Q: The target is an archaeal type II toxin-antitoxin system toxin of the RelE/ParE family.

Target sequence: MNYEVHLSSNAYSFLKRLEKGYRTRIIGKLEMLSREPYMKDVKKIAGRKESLFRVRVGPYRILYEVLEEKKVILVIKIDKRSRVYR

Starting nanobody, numbered sequentially: QVQLQESGGGLVQAGGSLRLTCALSERKFRPLALGWFRQPPGKEREFVASLAVLEDKTHYTDSVKGRFTISRDNAENTLYLQMNSLKTEDTAVYYCAAGAFGLSKGGSSYAYWGQGTQVTVSS

In silico complex, binder last:
Amino acid sequence: MNYEVHLSSNAYSFLKRLEKGYRTRIIGKLEMLSREPYMKDVKKIAGRKESLFRVRVGPYRILYEVLEEKKVILVIKIDKRSRVYR
Amino acid sequence: QVQLQESGGGLVQAGGSLRLTCALSERKFRPLALGWFRQPPGKEREFVASLAVLEDKTHYTDSVKGRFTISRDNAENTLYLQMNSLKTEDTAVYYCAAGAFGLSKGGSSYAYWGQGTQVTVSS
Repeated sequence: MNYEVHLSSNAYSFLKRLEKGYRTRIIGKLEMLSREPYMKDVKKIAGRKESLFRVRVGPYRILYEVLEEKKVILVIKIDKRSRVYR
Repeated sequence: QVQLQESGGGLVQAGGSLRLTCALSERKFRPLALGWFRQPPGKEREFVASLAVLEDKTHYTDSVKGRFTISRDNAENTLYLQMNSLKTEDTAVYYCAAGAFGLSKGGSSYAYWGQGTQVTVSS
């Protein structure tokens, strides 16, 4: 089952500035998430919306929300380390 | 809500040119894949062109290579299809499409579609 991936303006701008190697890897991970948003290497973020998650790609973290009713993954932020939560 | 709207269709003589425009209504939607498809009379919808946004990479079906150009305006969320050297075989309803992942020539990879604009090429 495929979820549609939507990027926030912040996440889009980050990807646009990222060097090609990591950009390709992050886009590949997002494509995997579109098929399996709850795969084993993701972590649910406690204390927020029930559908908020994080996954790692090298030194980067992808913060995303799963909107099950619309079958959408909303990518809120991509950044190094814990700055992704700001 | 994401909505796509095509414009610029119409009647044109063979050998002529036409420029299709596709406006995306949702400012916050940042598609990574944009495409044009067409449905000729009595036939299934077929791929025309696609653009992988971040890679700035285009693909075209063989029958339009060298004649059609897909492009976009980064500032305005607007997709274009410049159609030159038009042939009667190009007669179709043209649809724009958008999604997160591009380069698939199948329509199933695009989540959002326009209503279509008629292009008619007369001899």

A: Every structure and effect described here is a computed prediction, not a measurement.

Q: For the first round, tell me what the nanobody replacements p.Phe29Tyr and p.Phe101Val do to affinity.

A: They leave predicted affinity about unchanged, so neither is kept. In CDR1, Tyr29 still packs against target His6 and adds Leu74. In CDR3, the smaller Val101 retains target Leu30 and Glu31 but loses Val5 and Ile27. The two effects may offset each other.

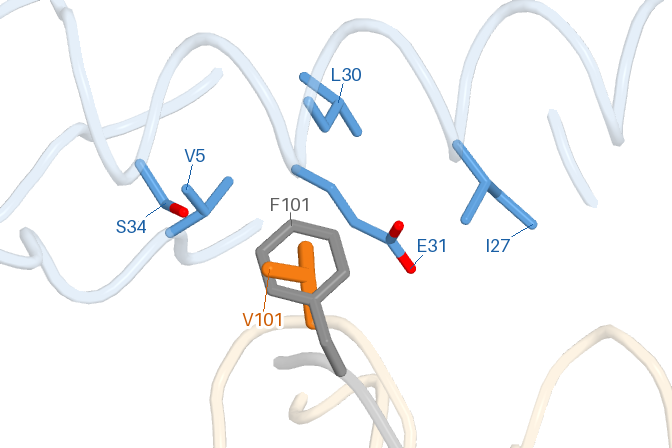
The p.Phe101Val site, with the old side chain gray, the new one orange, and target Val5, Ile27, Leu30 and Glu31 blue. These views use one predicted model apiece and draw its polar contacts as dashes; the description keeps to bonds found in a majority of the models.

Q: Tell me whether p.Ala100Ser affects binding.

A: It doesn't appear to in the prediction, so the starting design stays. This CDR3 residue already hydrogen-bonds to target Glu4 through its backbone. Serine adds bonds to Glu4 and the Val5 backbone, which perhaps only repay the cost of shedding water.

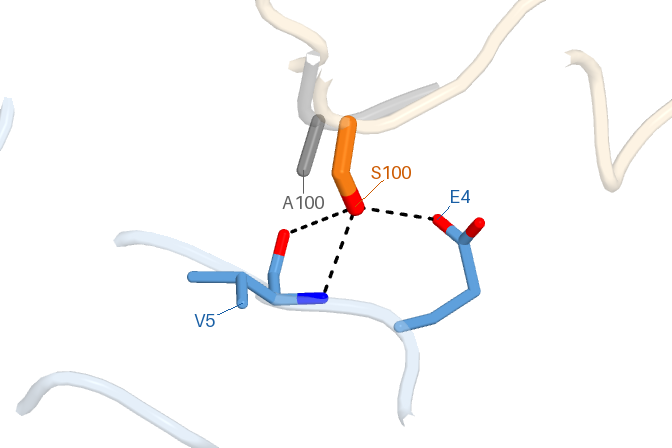
The p.Ala100Ser site with target Glu4 and Val5.

Q: Do p.Leu54Val and p.Ala100Ser give better affinity than the best design so far has?

A: No, about equal predicted affinity, and neither carries forward. In CDR2, Val54 stays against target Tyr12, Leu15 and Arg23 while trading Lys16 for Ile27. Ser100 again makes its extra hydrogen bonds.

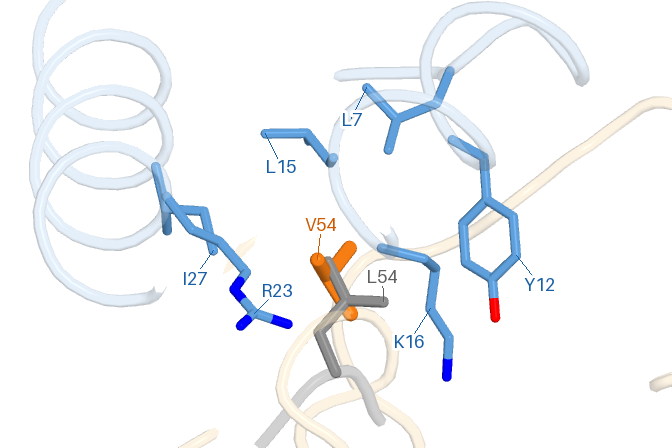
The p.Leu54Val site with target Tyr12, Leu15, Lys16, Arg23 and Ile27.

Q: True or false: p.Lys28Arg, p.Arg30Ile and p.Ala100Ser together would favor binding.

A: True, by a large predicted margin, and this becomes the best design so far. In CDR1, Ile30 keeps the contact with target Tyr12 and gains a backbone-to-backbone hydrogen bond with Leu7, while Arg28 only grazes target Leu7, Ser8 and Ser9. Beta-branched isoleucine favors an extended backbone, which may help it pair with the target's strand. Ser100 made no clear difference alone, but no single replacement can be credited.

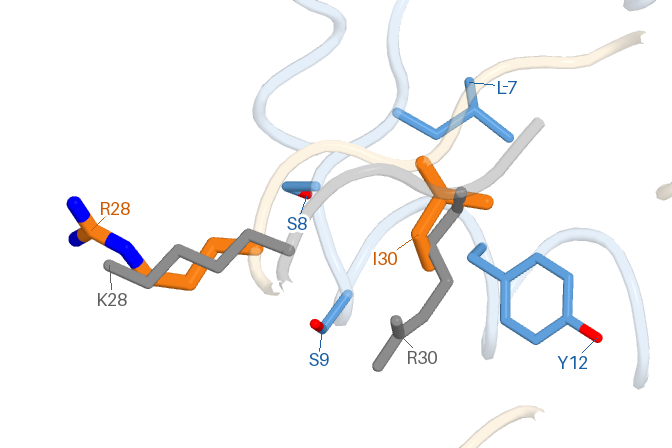
The p.Arg30Ile and p.Lys28Arg sites with target Leu7, Ser8, Ser9 and Tyr12.

Q: True or false: a variant with p.Phe29Val and p.Asp56Gln would outperform that design.

A: False, it is predicted to underperform badly and is dropped. Val29 touches target His6 but no longer Leu74, and neutral Gln56 in CDR2 loses the salt bridge to target Lys16. Either loss could contribute.

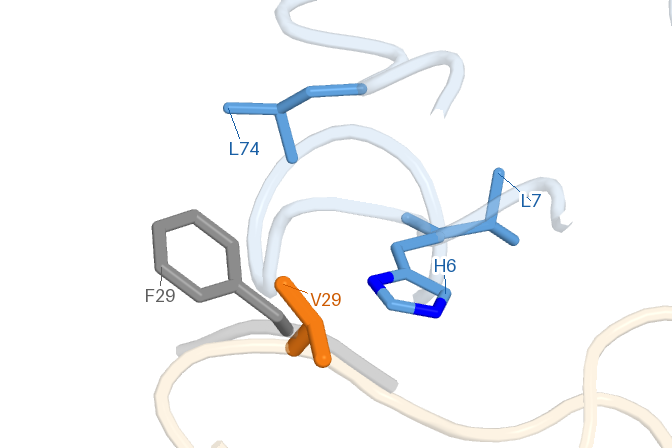
The p.Phe29Val site with target His6, Leu7 and Leu74.

Q: Tell me whether p.Tyr112His affects binding.

A: It seems to: modelled binding weakens sharply, so Tyr112 stays. This CDR3 tyrosine lies against target Glu4 and His6 and hydrogen-bonds to His6. Histidine hardly reaches either, probably because it is shorter.

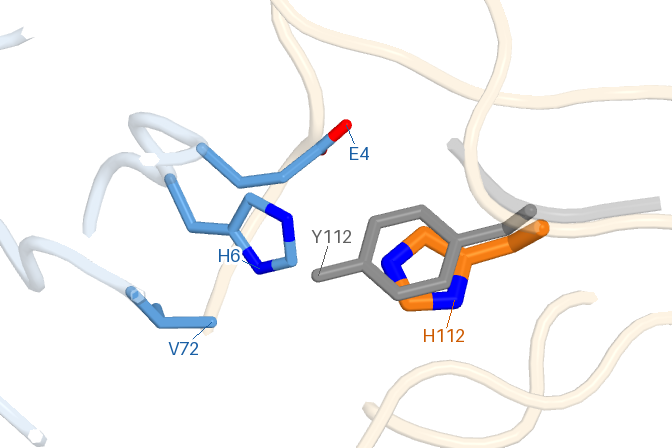
The p.Tyr112His site with target Glu4, His6 and Val72.

Q: What do p.Asp56Ala and p.Ser100Asn do to affinity?

A: They leave it about the same in the prediction and are not kept. Ala56 gives up the salt bridge to target Lys16. Asn100 loses the hydrogen bonds to target Glu4 but bonds to the backbone of Tyr3 and Val5. The bridge may be dispensable, or asparagine may compensate.

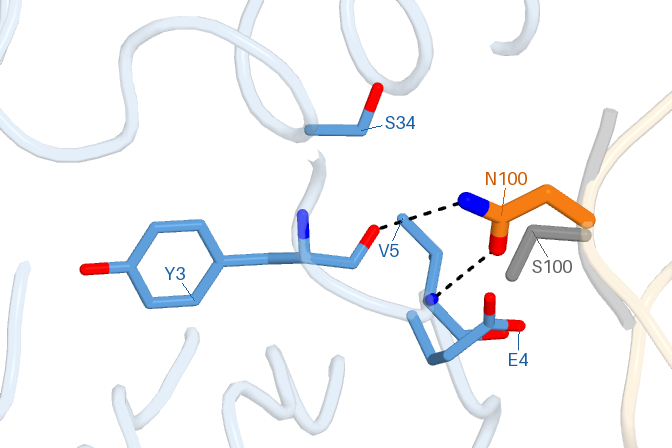
The p.Ser100Asn site with target Tyr3, Glu4 and Val5.

Q: Does p.Glu55Leu give better affinity than the best design so far has?

A: No, poorer predicted affinity, so Glu55 remains in CDR2. Both side chains rest on target Ile27, so the added hydrophobicity finds no new partner. Meanwhile nanobody Phe29, Leu32 and Leu54 lose contact with target Leu74, Val5 and Leu7, respectively.

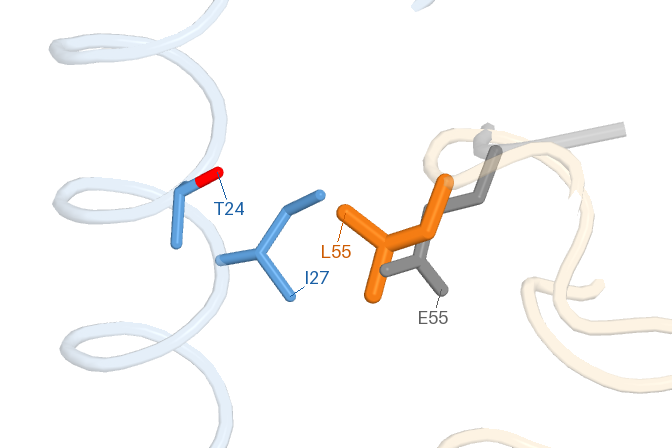
The p.Glu55Leu site with target Thr24 and Ile27.

Q: True or false: p.Val53Phe, p.Gly99Ala and p.Phe101Leu would favor binding.

A: False; they are expected to disfavor it strongly and are discarded. Beforehand, Val53 in CDR2 meets target Tyr12, Gly99 in CDR3 skims target Glu4, and Phe101 covers target Val5, Leu30, Glu31 and Ser34. The variant cannot be placed reliably on the target, so its contacts offer no explanation.

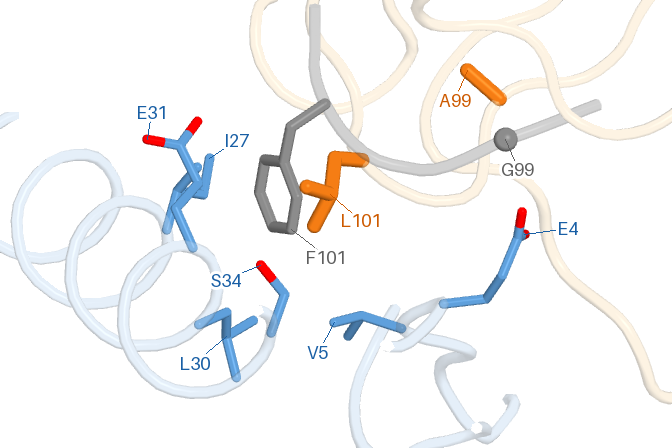
The p.Phe101Leu and p.Gly99Ala sites with target Glu4, Val5, Leu30, Glu31 and Ser34.

Q: True or false: the p.Ser109Arg variant would outperform the best design so far.

A: False, its computed binding is far weaker, so Ser109 stays. This CDR3 serine has no stable target contact, whereas arginine forms a salt bridge with target Glu31. That apparently favorable contact does not explain the loss.

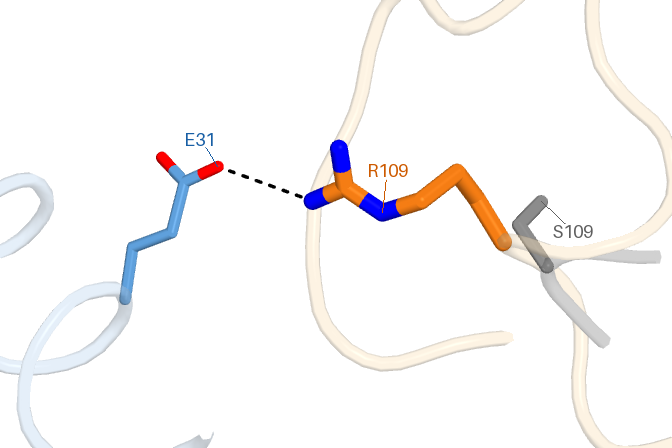
The p.Ser109Arg site with target Glu31.

Q: Tell me what p.Phe101Leu alone does to affinity.

A: It greatly lowers predicted affinity and is rejected. Leucine keeps target Val5, Leu30 and Glu31 but misses Ser34, and nanobody Leu32 and Asn74 lose target Val5 and Tyr12, respectively. The broad ring may fit better between strand and helix in this design, although valine was tolerated alongside Tyr29 in the starting one.

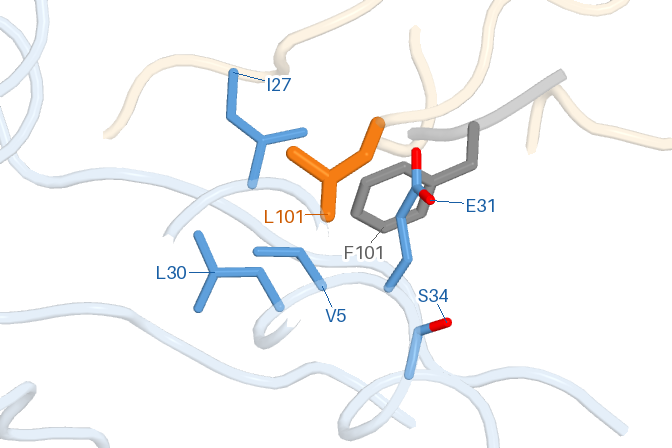
The p.Phe101Leu site with target Val5, Leu30, Glu31 and Ser34.

Q: Tell me whether p.Arg28Lys, p.Leu32Ile and p.Phe101Gly affect binding.

A: They seem to: predicted binding weakens greatly, and none is kept. No trustworthy bound arrangement emerges. Glycine removes the ring at 101, a plausible cause given the previous round. However, the CDR1 replacements may matter too, since Leu32 normally sits against target Val5 and Leu7.

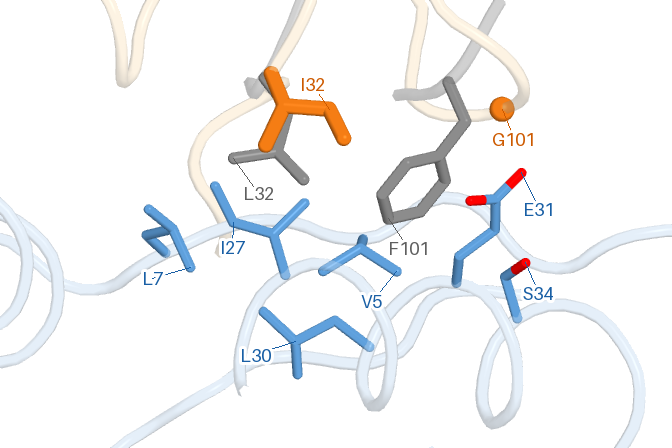
The p.Phe101Gly and p.Leu32Ile sites, laid onto the earlier design's pose, with target Val5, Leu7, Leu30 and Glu31.

Q: Does p.Arg28Gln give better affinity than the best design so far has?

A: No, much poorer predicted affinity, so Arg28 stays. Glutamine exchanges light contact with target Leu7, Ser8 and Ser9 for a backbone-to-backbone hydrogen bond with Ser9. Losing the positive charge might matter, but the contacts do not account for the drop.

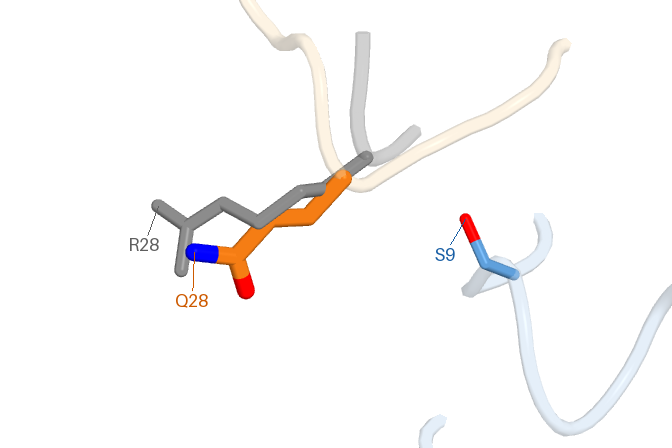
The p.Arg28Gln site with target Ser9.

Q: True or false: p.Leu54Met would favor binding.

A: False; it is predicted to disfavor binding heavily and is dropped. Methionine still packs against target Tyr12, Leu15, Lys16 and Ile27, but loses Leu7 and the hydrogen bond from its own backbone to Lys16. A longer, more flexible side chain may seat CDR2 less well.

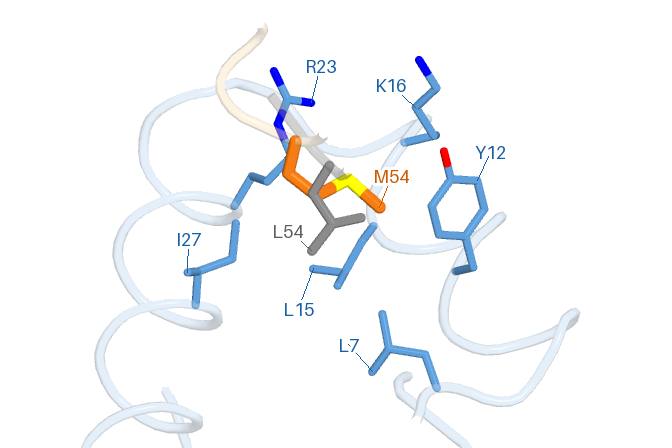
The p.Leu54Met site with target Leu7, Tyr12, Leu15, Lys16 and Ile27.

Q: True or false: a variant with p.Leu54Val and p.Lys57Arg would outperform the best design so far.

A: True, it is predicted to bind better, and both carry forward. Val54 preserves the backbone hydrogen bond to target Lys16 and packs against Tyr12, Leu15, Ile27 and now Arg23, giving up packing with Leu7 and Lys16. Nearby position 57 has no lasting target contact as either residue. Valine brought no gain in the third round, so the benefit may depend on Arg57 or the altered CDR1.

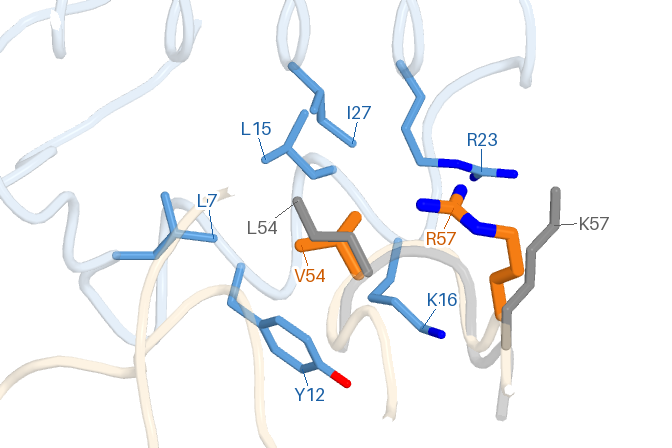
The p.Leu54Val and p.Lys57Arg sites with target Tyr12, Leu15, Lys16, Arg23 and Ile27.

Q: Tell me what p.Gly99Thr does to affinity.

A: It lowers modelled affinity steeply, so Gly99 remains. Threonine turns a glancing contact with target Glu4 into a hydrogen bond, but nanobody Leu32 loses target Val5. Glycine may permit a CDR3 shape that a branched side chain disturbs.

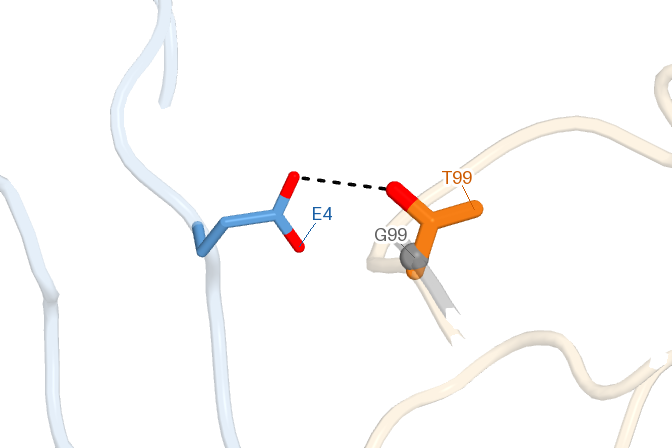
The p.Gly99Thr site with target Glu4.

Q: Tell me whether p.Phe29Gln affects binding.

A: It seems to: predicted binding improves, and the replacement is kept. Phe29 lies against target Ser8 and Leu74 at this stage, whereas Gln29 packs against target His6 and hydrogen-bonds to it. Nanobody Tyr112 loses its own bond to that histidine, and Ile30 gains packing with target Leu7. A polar amide may suit this spot better than a ring.

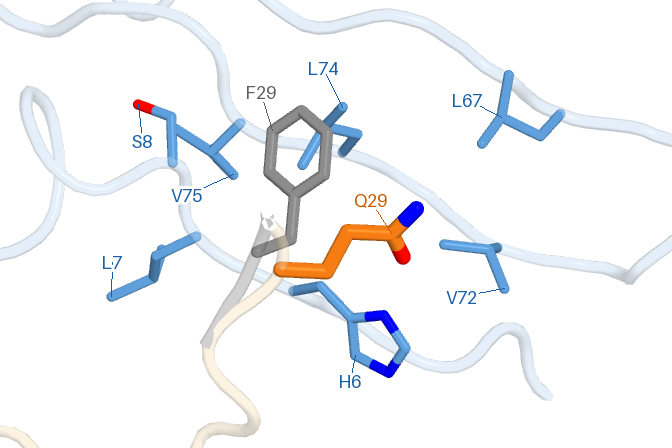
The p.Phe29Gln site with target His6, Leu7, Ser8 and Leu74.

Q: Which design is best overall?

A: The one carrying p.Lys28Arg, p.Phe29Gln, p.Arg30Ile, p.Leu54Val, p.Lys57Arg and p.Ala100Ser. It is predicted to bind far better than the start, with a confidently modelled interface.

Its sequence: QVQLQESGGGLVQAGGSLRLTCALSERRQIPLALGWFRQPPGKEREFVASLAVVEDRTHYTDSVKGRFTISRDNAENTLYLQMNSLKTEDTAVYYCAAGSFGLSKGGSSYAYWGQGTQVTVSS

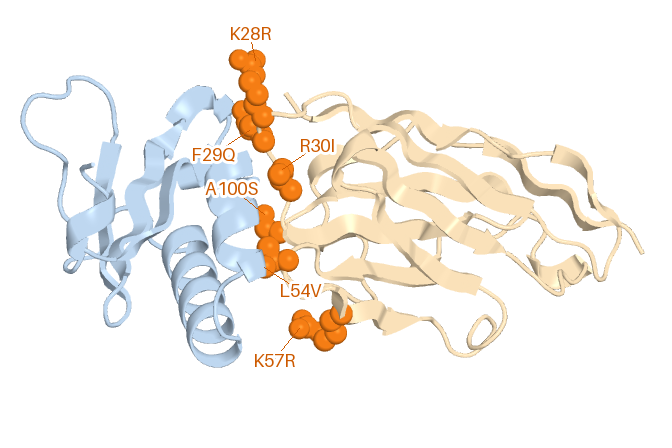
The whole final complex, with the target pale blue, the nanobody pale orange and side chains that differ from the start as orange spheres.

Q: What does this target want from a binder?

A: Along the target strand from Glu4 to Leu7, the predictions favor hydrogen bonds from nanobody Gln29, Ser100 and the Ile30 backbone, with packing from Leu32 and the large ring of Tyr112. On the helices, they favor a branched hydrophobic residue at nanobody position 54, facing target Tyr12, Leu15 and Ile27, and phenylalanine at 101, facing target Leu30, Glu31 and Ser34.

In the improved designs, they disfavor smaller side chains at nanobody positions 101 and 112, methionine at 54 and leucine at 55. They also favor keeping Arg28, Gly99 and Ser109, where the single replacements each add a polar contact yet sharply weaken predicted binding.